# Fitting a nanobody to a bacterial antidote protein

A glutamate on one of the target's helices met the starting nanobody in an unusual way: it took hydrogen bonds from the CDR2 loop while a binder aspartate, also negative, sat close by. The target was an addiction module antidote protein from Gammaproteobacteria, or possibly one domain of it.

Target sequence: MGKTAEFKTSDYLQSEQDRAEYLKVALESNDDKLILLAMREIIDSMGGMSQLSQDTGLARESLYRTLSKKGNPRFDTLIKLLDYIGLEIDFIPKHKKAV

Starting nanobody, numbered sequentially rather than by an antibody scheme: QVQLVESGGGLVQAGGSLRLSCAASGFTFSDADTWWYRQAPGKEREWVAAILLRSGETWYADSVKGRFTISRDNAKNTVYLQMNSLKPEDTAVYYCNVIDPRRSGGISRYWGQGTQVTVSA

Predicted structure:
């Protein structure tokens, strides 16, 4: 097995831990559209929009719009997408950040 | 060992252009996302642009959209930030950052040392 000896694009974003960290980096932008594009990158690593539509029952055309540069997902759609990629929302108090 | 070196900064008049380079050793840009950040004196570091690995999509902060272009030259293992129509507000140290999700259950981030861009009125 060559997974540890050579990086391959197919190995990109395959663990739930890597997916979580990737989205944390995207959050640094404070740009909701970049966060959506980062989710698109994760979904592409999992079989793409066709597989997502098949697994979730969400309409394919709606998913393409939602995860586009002009997307603005409903909150319930966002929750379904996060659940699909193996993540959940956690709230951290803003005023507890270490200096 | 991964190293990133930014270059191409300098002093330029408002309205001018600069092309920043981020050259890598120890990894290949075709294997990672590349993100540009900048930090002006007394301000927090802010994101500027990204080129995403899998899709090849480029995305920009609103403050630079239409003026800056990120690109990748895999043959030279280099990422560029073309900055046009520069404004004094663009004055900052510019950093490239690579996100490499290699082994051990975490994202590895690598930063360069930065290159200074100064835009005079």
């Amino acid at each position: 097995m060559g997974k540890t000896a050579e990086f391959k694009t197919s190995d990109y974003l395959q663990s739930e831990q890597d997916r979580a960290e990737y989205l944390k980096v995207a959050l640094e932008s404070n740009d909701d559209k970049l966060i959506l594009l980062a989710m698109r990158e994760i979904i592409d690593s999992m079989g793409g929009m066709s597989q997502l539509s098949q697994d979730t029952g969400l309409a394919r055309e709606s998913l393409y719009r939602t995860l586009s540069k002009k997307g603005n997902p409903r909150f319930d759609t966002l929750i379904k997408l996060l659940d699909y990629i193996g993540l959940e929302i956690d709230f951290i108090p803003k005023h507890k950040k270490a200096v | 060992q991964v190293q990133l070196v930014e270059s191409g900064g300098g002093l330029v008049q408002a309205g001018g252009s600069l092309r920043l380079s981020c050259a890598a050793s120890g990894f290949t840009f075709s294997d990672a996302d590349t993100w540009w950040y900048r930090q002006a004196p007394g301000k927090e570091r802010e994101w500027v642009a990204a080129i995403l690995l899998r899709s090849g999509e480029t995305w920009y902060a609103d403050s630079v959209k239409g003026r800056f272009t990120i690109s990748r030259d895999n043959a030279k293992n280099t990422v560029y930030l073309q900055m046009n129509s520069l404004k004094p507000e663009d004055t900052a140290v510019y950093y490239c950052n690579v996100i490499d999700p290699r082994r051990s259950g975490g994202i590895s981030r690598y930063w360069g040392q930065g290159t200074q861009v100064t835009v005079s009125a």

In each round, a script made substitutions in the best design so far, and the result was compared with that design. All structures and binding effects here were computed, and only experiments could confirm them.

## Aromatic side chains and the target's helices

Round 1 combined W59K and I99M, for a predicted loss. The binder's W59 had lain against target D31, K33, L34, L37 and K69 and hydrogen-bonded to that D31, whereas lysine kept only L34. Binder M99 added target Y22 to its contact with V25. Losing the broad ring probably outweighed that addition, though the substitutions were not tested separately.

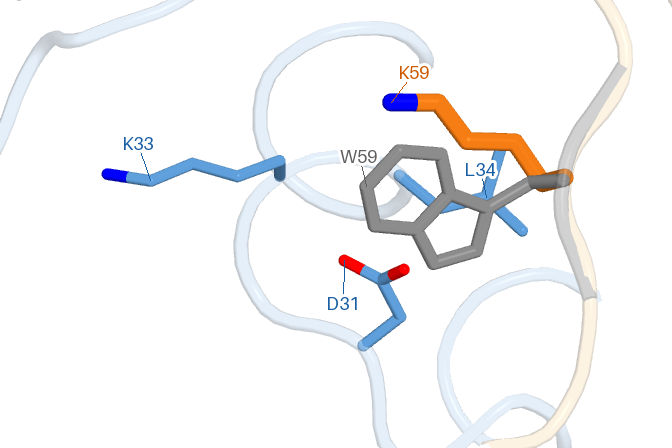
W59K near target D31, K33 and L34, with the old side chain in gray (laid onto the new pose), the new one in orange and target residues in blue. Each close-up shows one of several predicted models, with close polar atoms joined by dashes; some don't hold up in repeat predictions, and the text doesn't count them.

## The loops around target Y12

In round 2, R54I in CDR2 was predicted to boost binding, and it was kept. Arginine had hydrogen-bonded to the backbone of target T9 and touched D44. Isoleucine gave up that bond but nestled against target Y12, E41, D44 and S45, retaining the backbone bond to E41. The neighboring binder L53 also gained contacts with target F7 and E41. Close nonpolar packing seemed to suit this spot, despite the acids nearby.

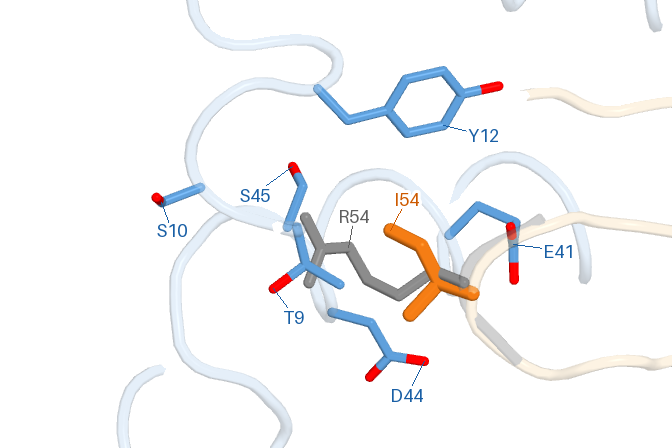
R54I with target T9, S10, Y12, E41, D44 and S45.

Round 3 brought L53V and P101T, another predicted gain, and both carried forward. Binder V53 stayed on target Y12 but lost F7 and the backbone bond to E41. In CDR3, T101 traded proline's contact with target Y12 for L13 and Y22, and formed a backbone-to-backbone hydrogen bond with L13. Proline has no backbone NH to donate, which offers a plausible explanation, although neither substitution was isolated.

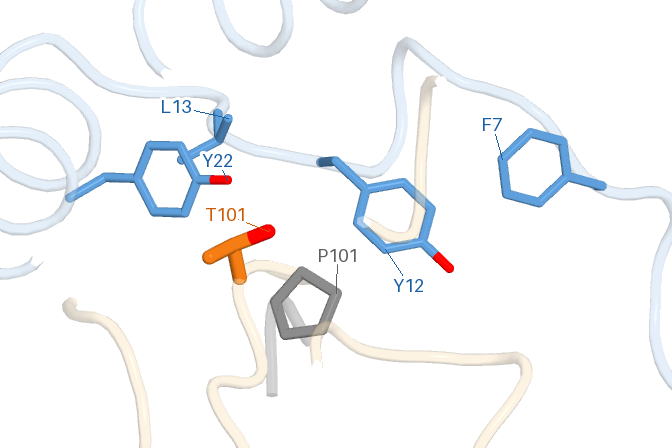
P101T with target F7, Y12, L13 and Y22.

Round 4 paired I54H with R109K and scored far below the best design so far. Histidine kept target Y12 and E41 but lost T9, D44 and the backbone bond to E41. In CDR3, lysine still touched target V25 but no longer made arginine's salt bridge to E28. Either could have been costly.

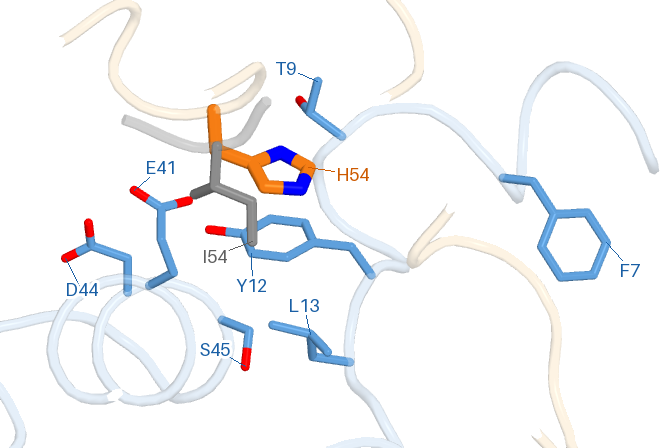
I54H with target F7, T9, Y12, L13, E41, D44 and S45.

## CDR3 and its neighbors

The predicted effect of round 5, with L52A, S104G, I107V and S108Q, was positive, and all four were retained. Binder A52 still reached target L37 and E41, while V107 added Y22 to isoleucine's contacts with target D18 and E21. Neither G104 nor Q108 engaged the target steadily. Binder V53 regained the backbone bond to target E41, and I54 picked up F7. Smaller side chains may have let the loops settle closer, but no single substitution could take the credit.

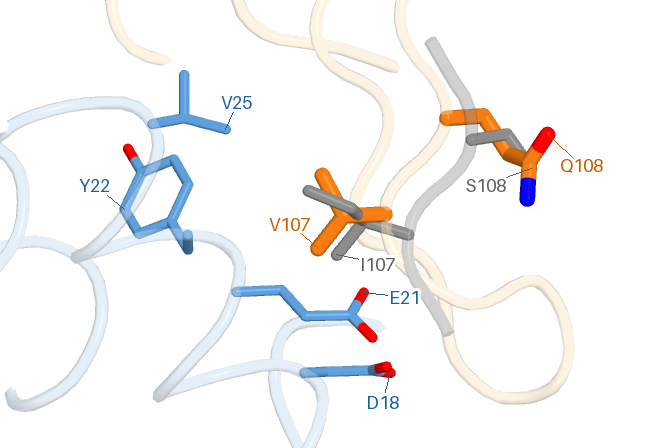
I107V and S108Q with target D18, E21, Y22 and V25.

Round 6 introduced W35K, S55Y, T58P and R103K, for a large predicted loss. Binder W35 had covered target Y22, V25, A26 and L34, and lysine reached only L34. Y55 gained target L37 and R40 but lost serine's side-chain bond to E41, while P58 lost the backbone bond to target K69. K103 preserved the contacts with target D11 and added Q14. Putting a charge on a hydrophobic patch was one likely cause among several.

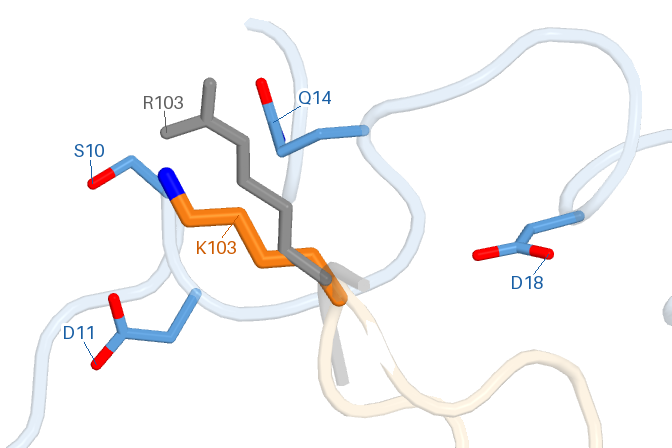
R103K with target S10, D11, Q14 and D18.

## The pocket between target Y12 and E41

In round 7, S30L and I54H together were predicted to diminish binding sharply. Binder S30 had only grazed target Y12, and leucine made no lasting contact. I54 had spanned target F7, T9, Y12, E41, D44 and S45, of which histidine kept just Y12. A flat, polar ring probably fitted poorly here, though S30L may have contributed.

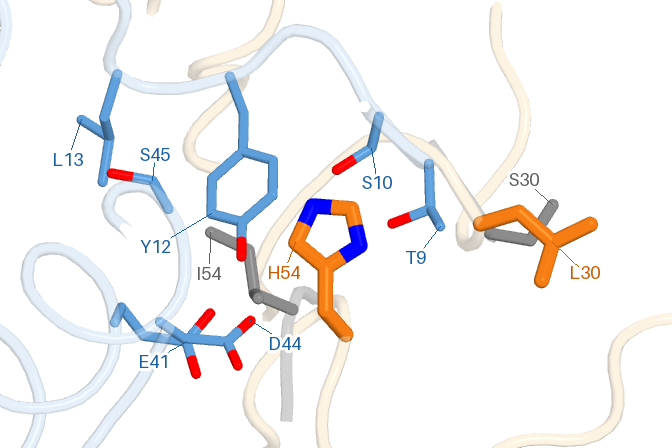
I54H and S30L with target T9, S10, Y12, L13, E41, D44 and S45.

Round 8 restored the original arginine with I54R, and the predicted effect was strongly negative. Arginine hydrogen-bonded to target Y12 and the backbone of D44, but lost F7, T9, E41 and S45. As in round 2, polar bonds appeared to be a poor substitute for isoleucine's fit.

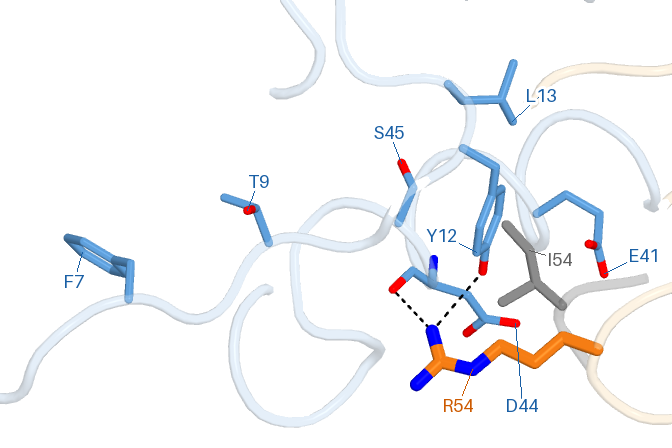
I54R with target F7, T9, Y12, L13, E41, D44 and S45.

D33S, in round 9, produced a large predicted loss. The CDR1 aspartate had hydrogen-bonded to target Y22 while sitting near the like-charged E41. Serine removed that apparent repulsion and bonded to E41, but let go of Y22, and binder A52 lost target L37. The bond to the tyrosine may have been worth more than the charge relief.

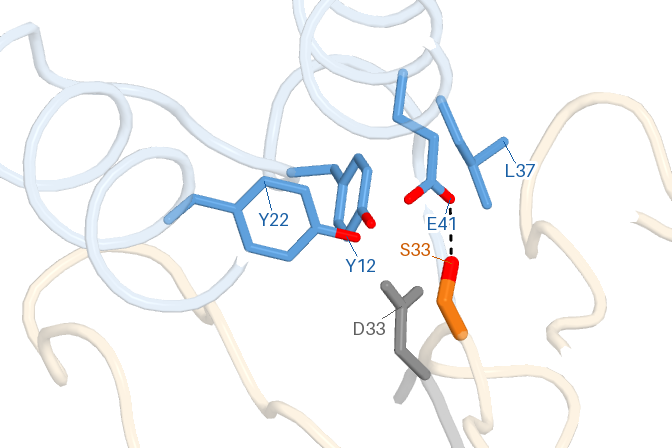
D33S with target Y12, Y22, L37 and E41.

Round 10 tried V53R, which scored far below the best design so far. Like valine, arginine touched target Y12 and made a backbone bond to E41. Farther away, binder A52 lost target L37 and binder W59 lost R40, suggesting a shift in how CDR2 sat.

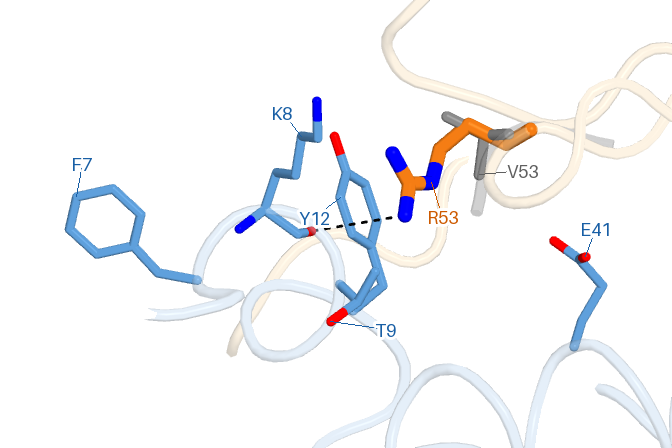
V53R with target F7, K8, T9, Y12 and E41.

Round 11 placed the opposite charge there with V53D, again a large predicted loss. The same local contacts survived, but binder T101 lost its backbone bond to target L13. The contacts alone did not explain the size of either drop, though together these rounds suggested that the position preferred an uncharged side chain.

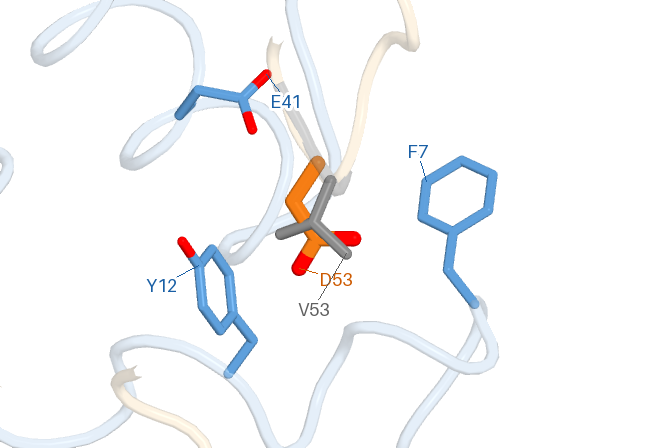
V53D with target F7, Y12 and E41.

## Along the flanks of the interface

T58L, in round 12, left predicted binding essentially unchanged and was not adopted. Both residues hydrogen-bonded to target K69 through their backbone, so the side chain probably mattered little, provided the backbone could still make that bond.

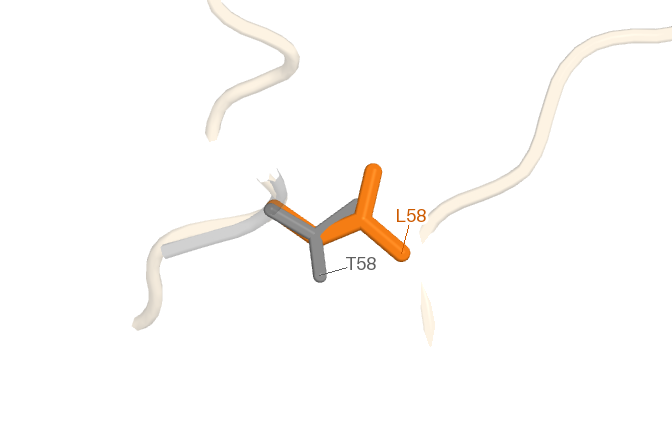
T58L, with no target residue close enough to be drawn.

Round 13 combined A52G, I99M, R102K and R109L, giving a large predicted loss. The original residues had touched target L37 and E41 (binder A52), Y22 (I99), Y12 (R102), and V25 and E28 (R109). Leucine could not replace the salt bridge to E28, but the complex could not be modelled reliably, so the new contacts and the cause remained unknown.

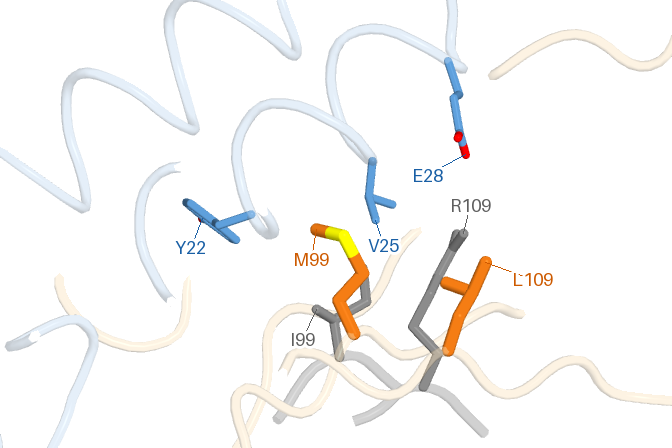
I99M and R109L with target Y22, V25 and E28.

## CDR2 against the E41 helix

In round 14, I54A was predicted to diminish binding greatly. Alanine held none of isoleucine's contacts steadily, and binder V53 and S55 lost their backbone bonds to target E41. Being nonpolar was apparently not enough: isoleucine's bulk seemed to hold the loop in place.

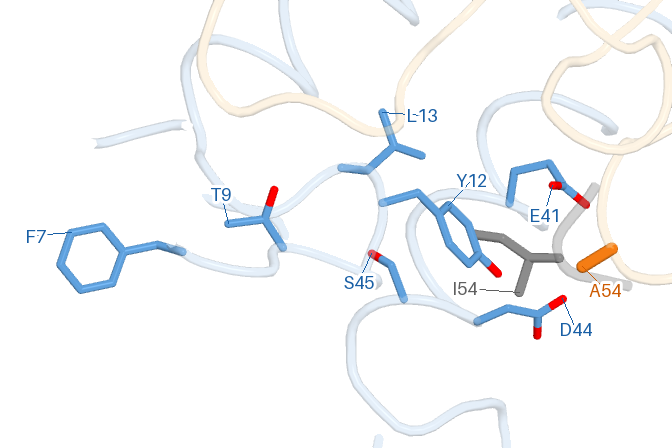
I54A with target F7, T9, Y12, L13, E41, D44 and S45.

The predicted effect of A52W in round 15 was strongly negative. Tryptophan added target Y22, L34 and A38 to alanine's L37 and E41. However, binder W35 lost target Y22, and binder D31 lost its backbone bond to target Y12. The large ring probably gained its contacts by displacing its neighbors.

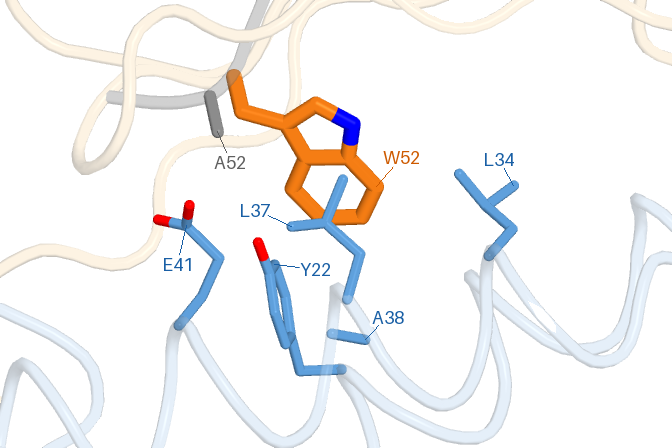
A52W with target Y22, L34, L37, A38 and E41.

Round 16 made the substitution I54T and scored far below the best design so far. Threonine, branched like isoleucine but smaller and polar, hydrogen-bonded to target E41 and D44 while losing F7, T9, Y12 and S45. New hydrogen bonds again seemed unable to make up for lost packing.

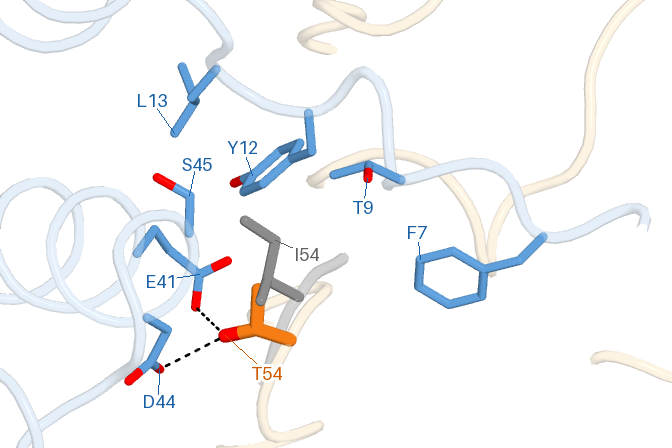
I54T with target F7, T9, Y12, L13, E41, D44 and S45.

## What the target wants from a binder

The best design overall came from round 5 and carried L52A, L53V, R54I, P101T, S104G, I107V and S108Q. Its predicted binding was far better than that of the starting nanobody, and its interface was modelled with confidence.

Final sequence: QVQLVESGGGLVQAGGSLRLSCAASGFTFSDADTWWYRQAPGKEREWVAAIAVISGETWYADSVKGRFTISRDNAKNTVYLQMNSLKPEDTAVYYCNVIDTRRGGGVQRYWGQGTQVTVSA

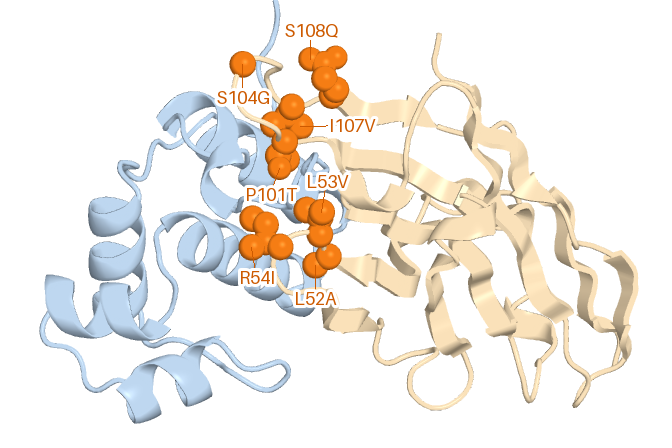
The whole final complex, with the target in pale blue, the binder in pale orange and side chains that differ from the start as orange spheres.

The predictions most clearly favored a sizeable, branched, nonpolar side chain at binder position 54, filling the space between target F7, Y12 and the E41 helix. Isoleucine outperformed arginine, alanine and threonine, and both designs with histidine fell short. They also favored a small residue at binder 52, an uncharged one such as valine at 53, and aspartate at 33 bonding to target Y22.

Other features had support only from combined substitutions. These were binder W35 and W59 covering the target's hydrophobic helix faces, S55 bonding to target E41, T101 pairing with the backbone of target L13, and R109 bridging to target E28.

The predictions argued against charge at binder 53, a bulky ring at 52, and trading packing for hydrogen bonds at 54. Even an apparent charge clash, like that between binder D33 and target E41, was better left in place than relieved with serine.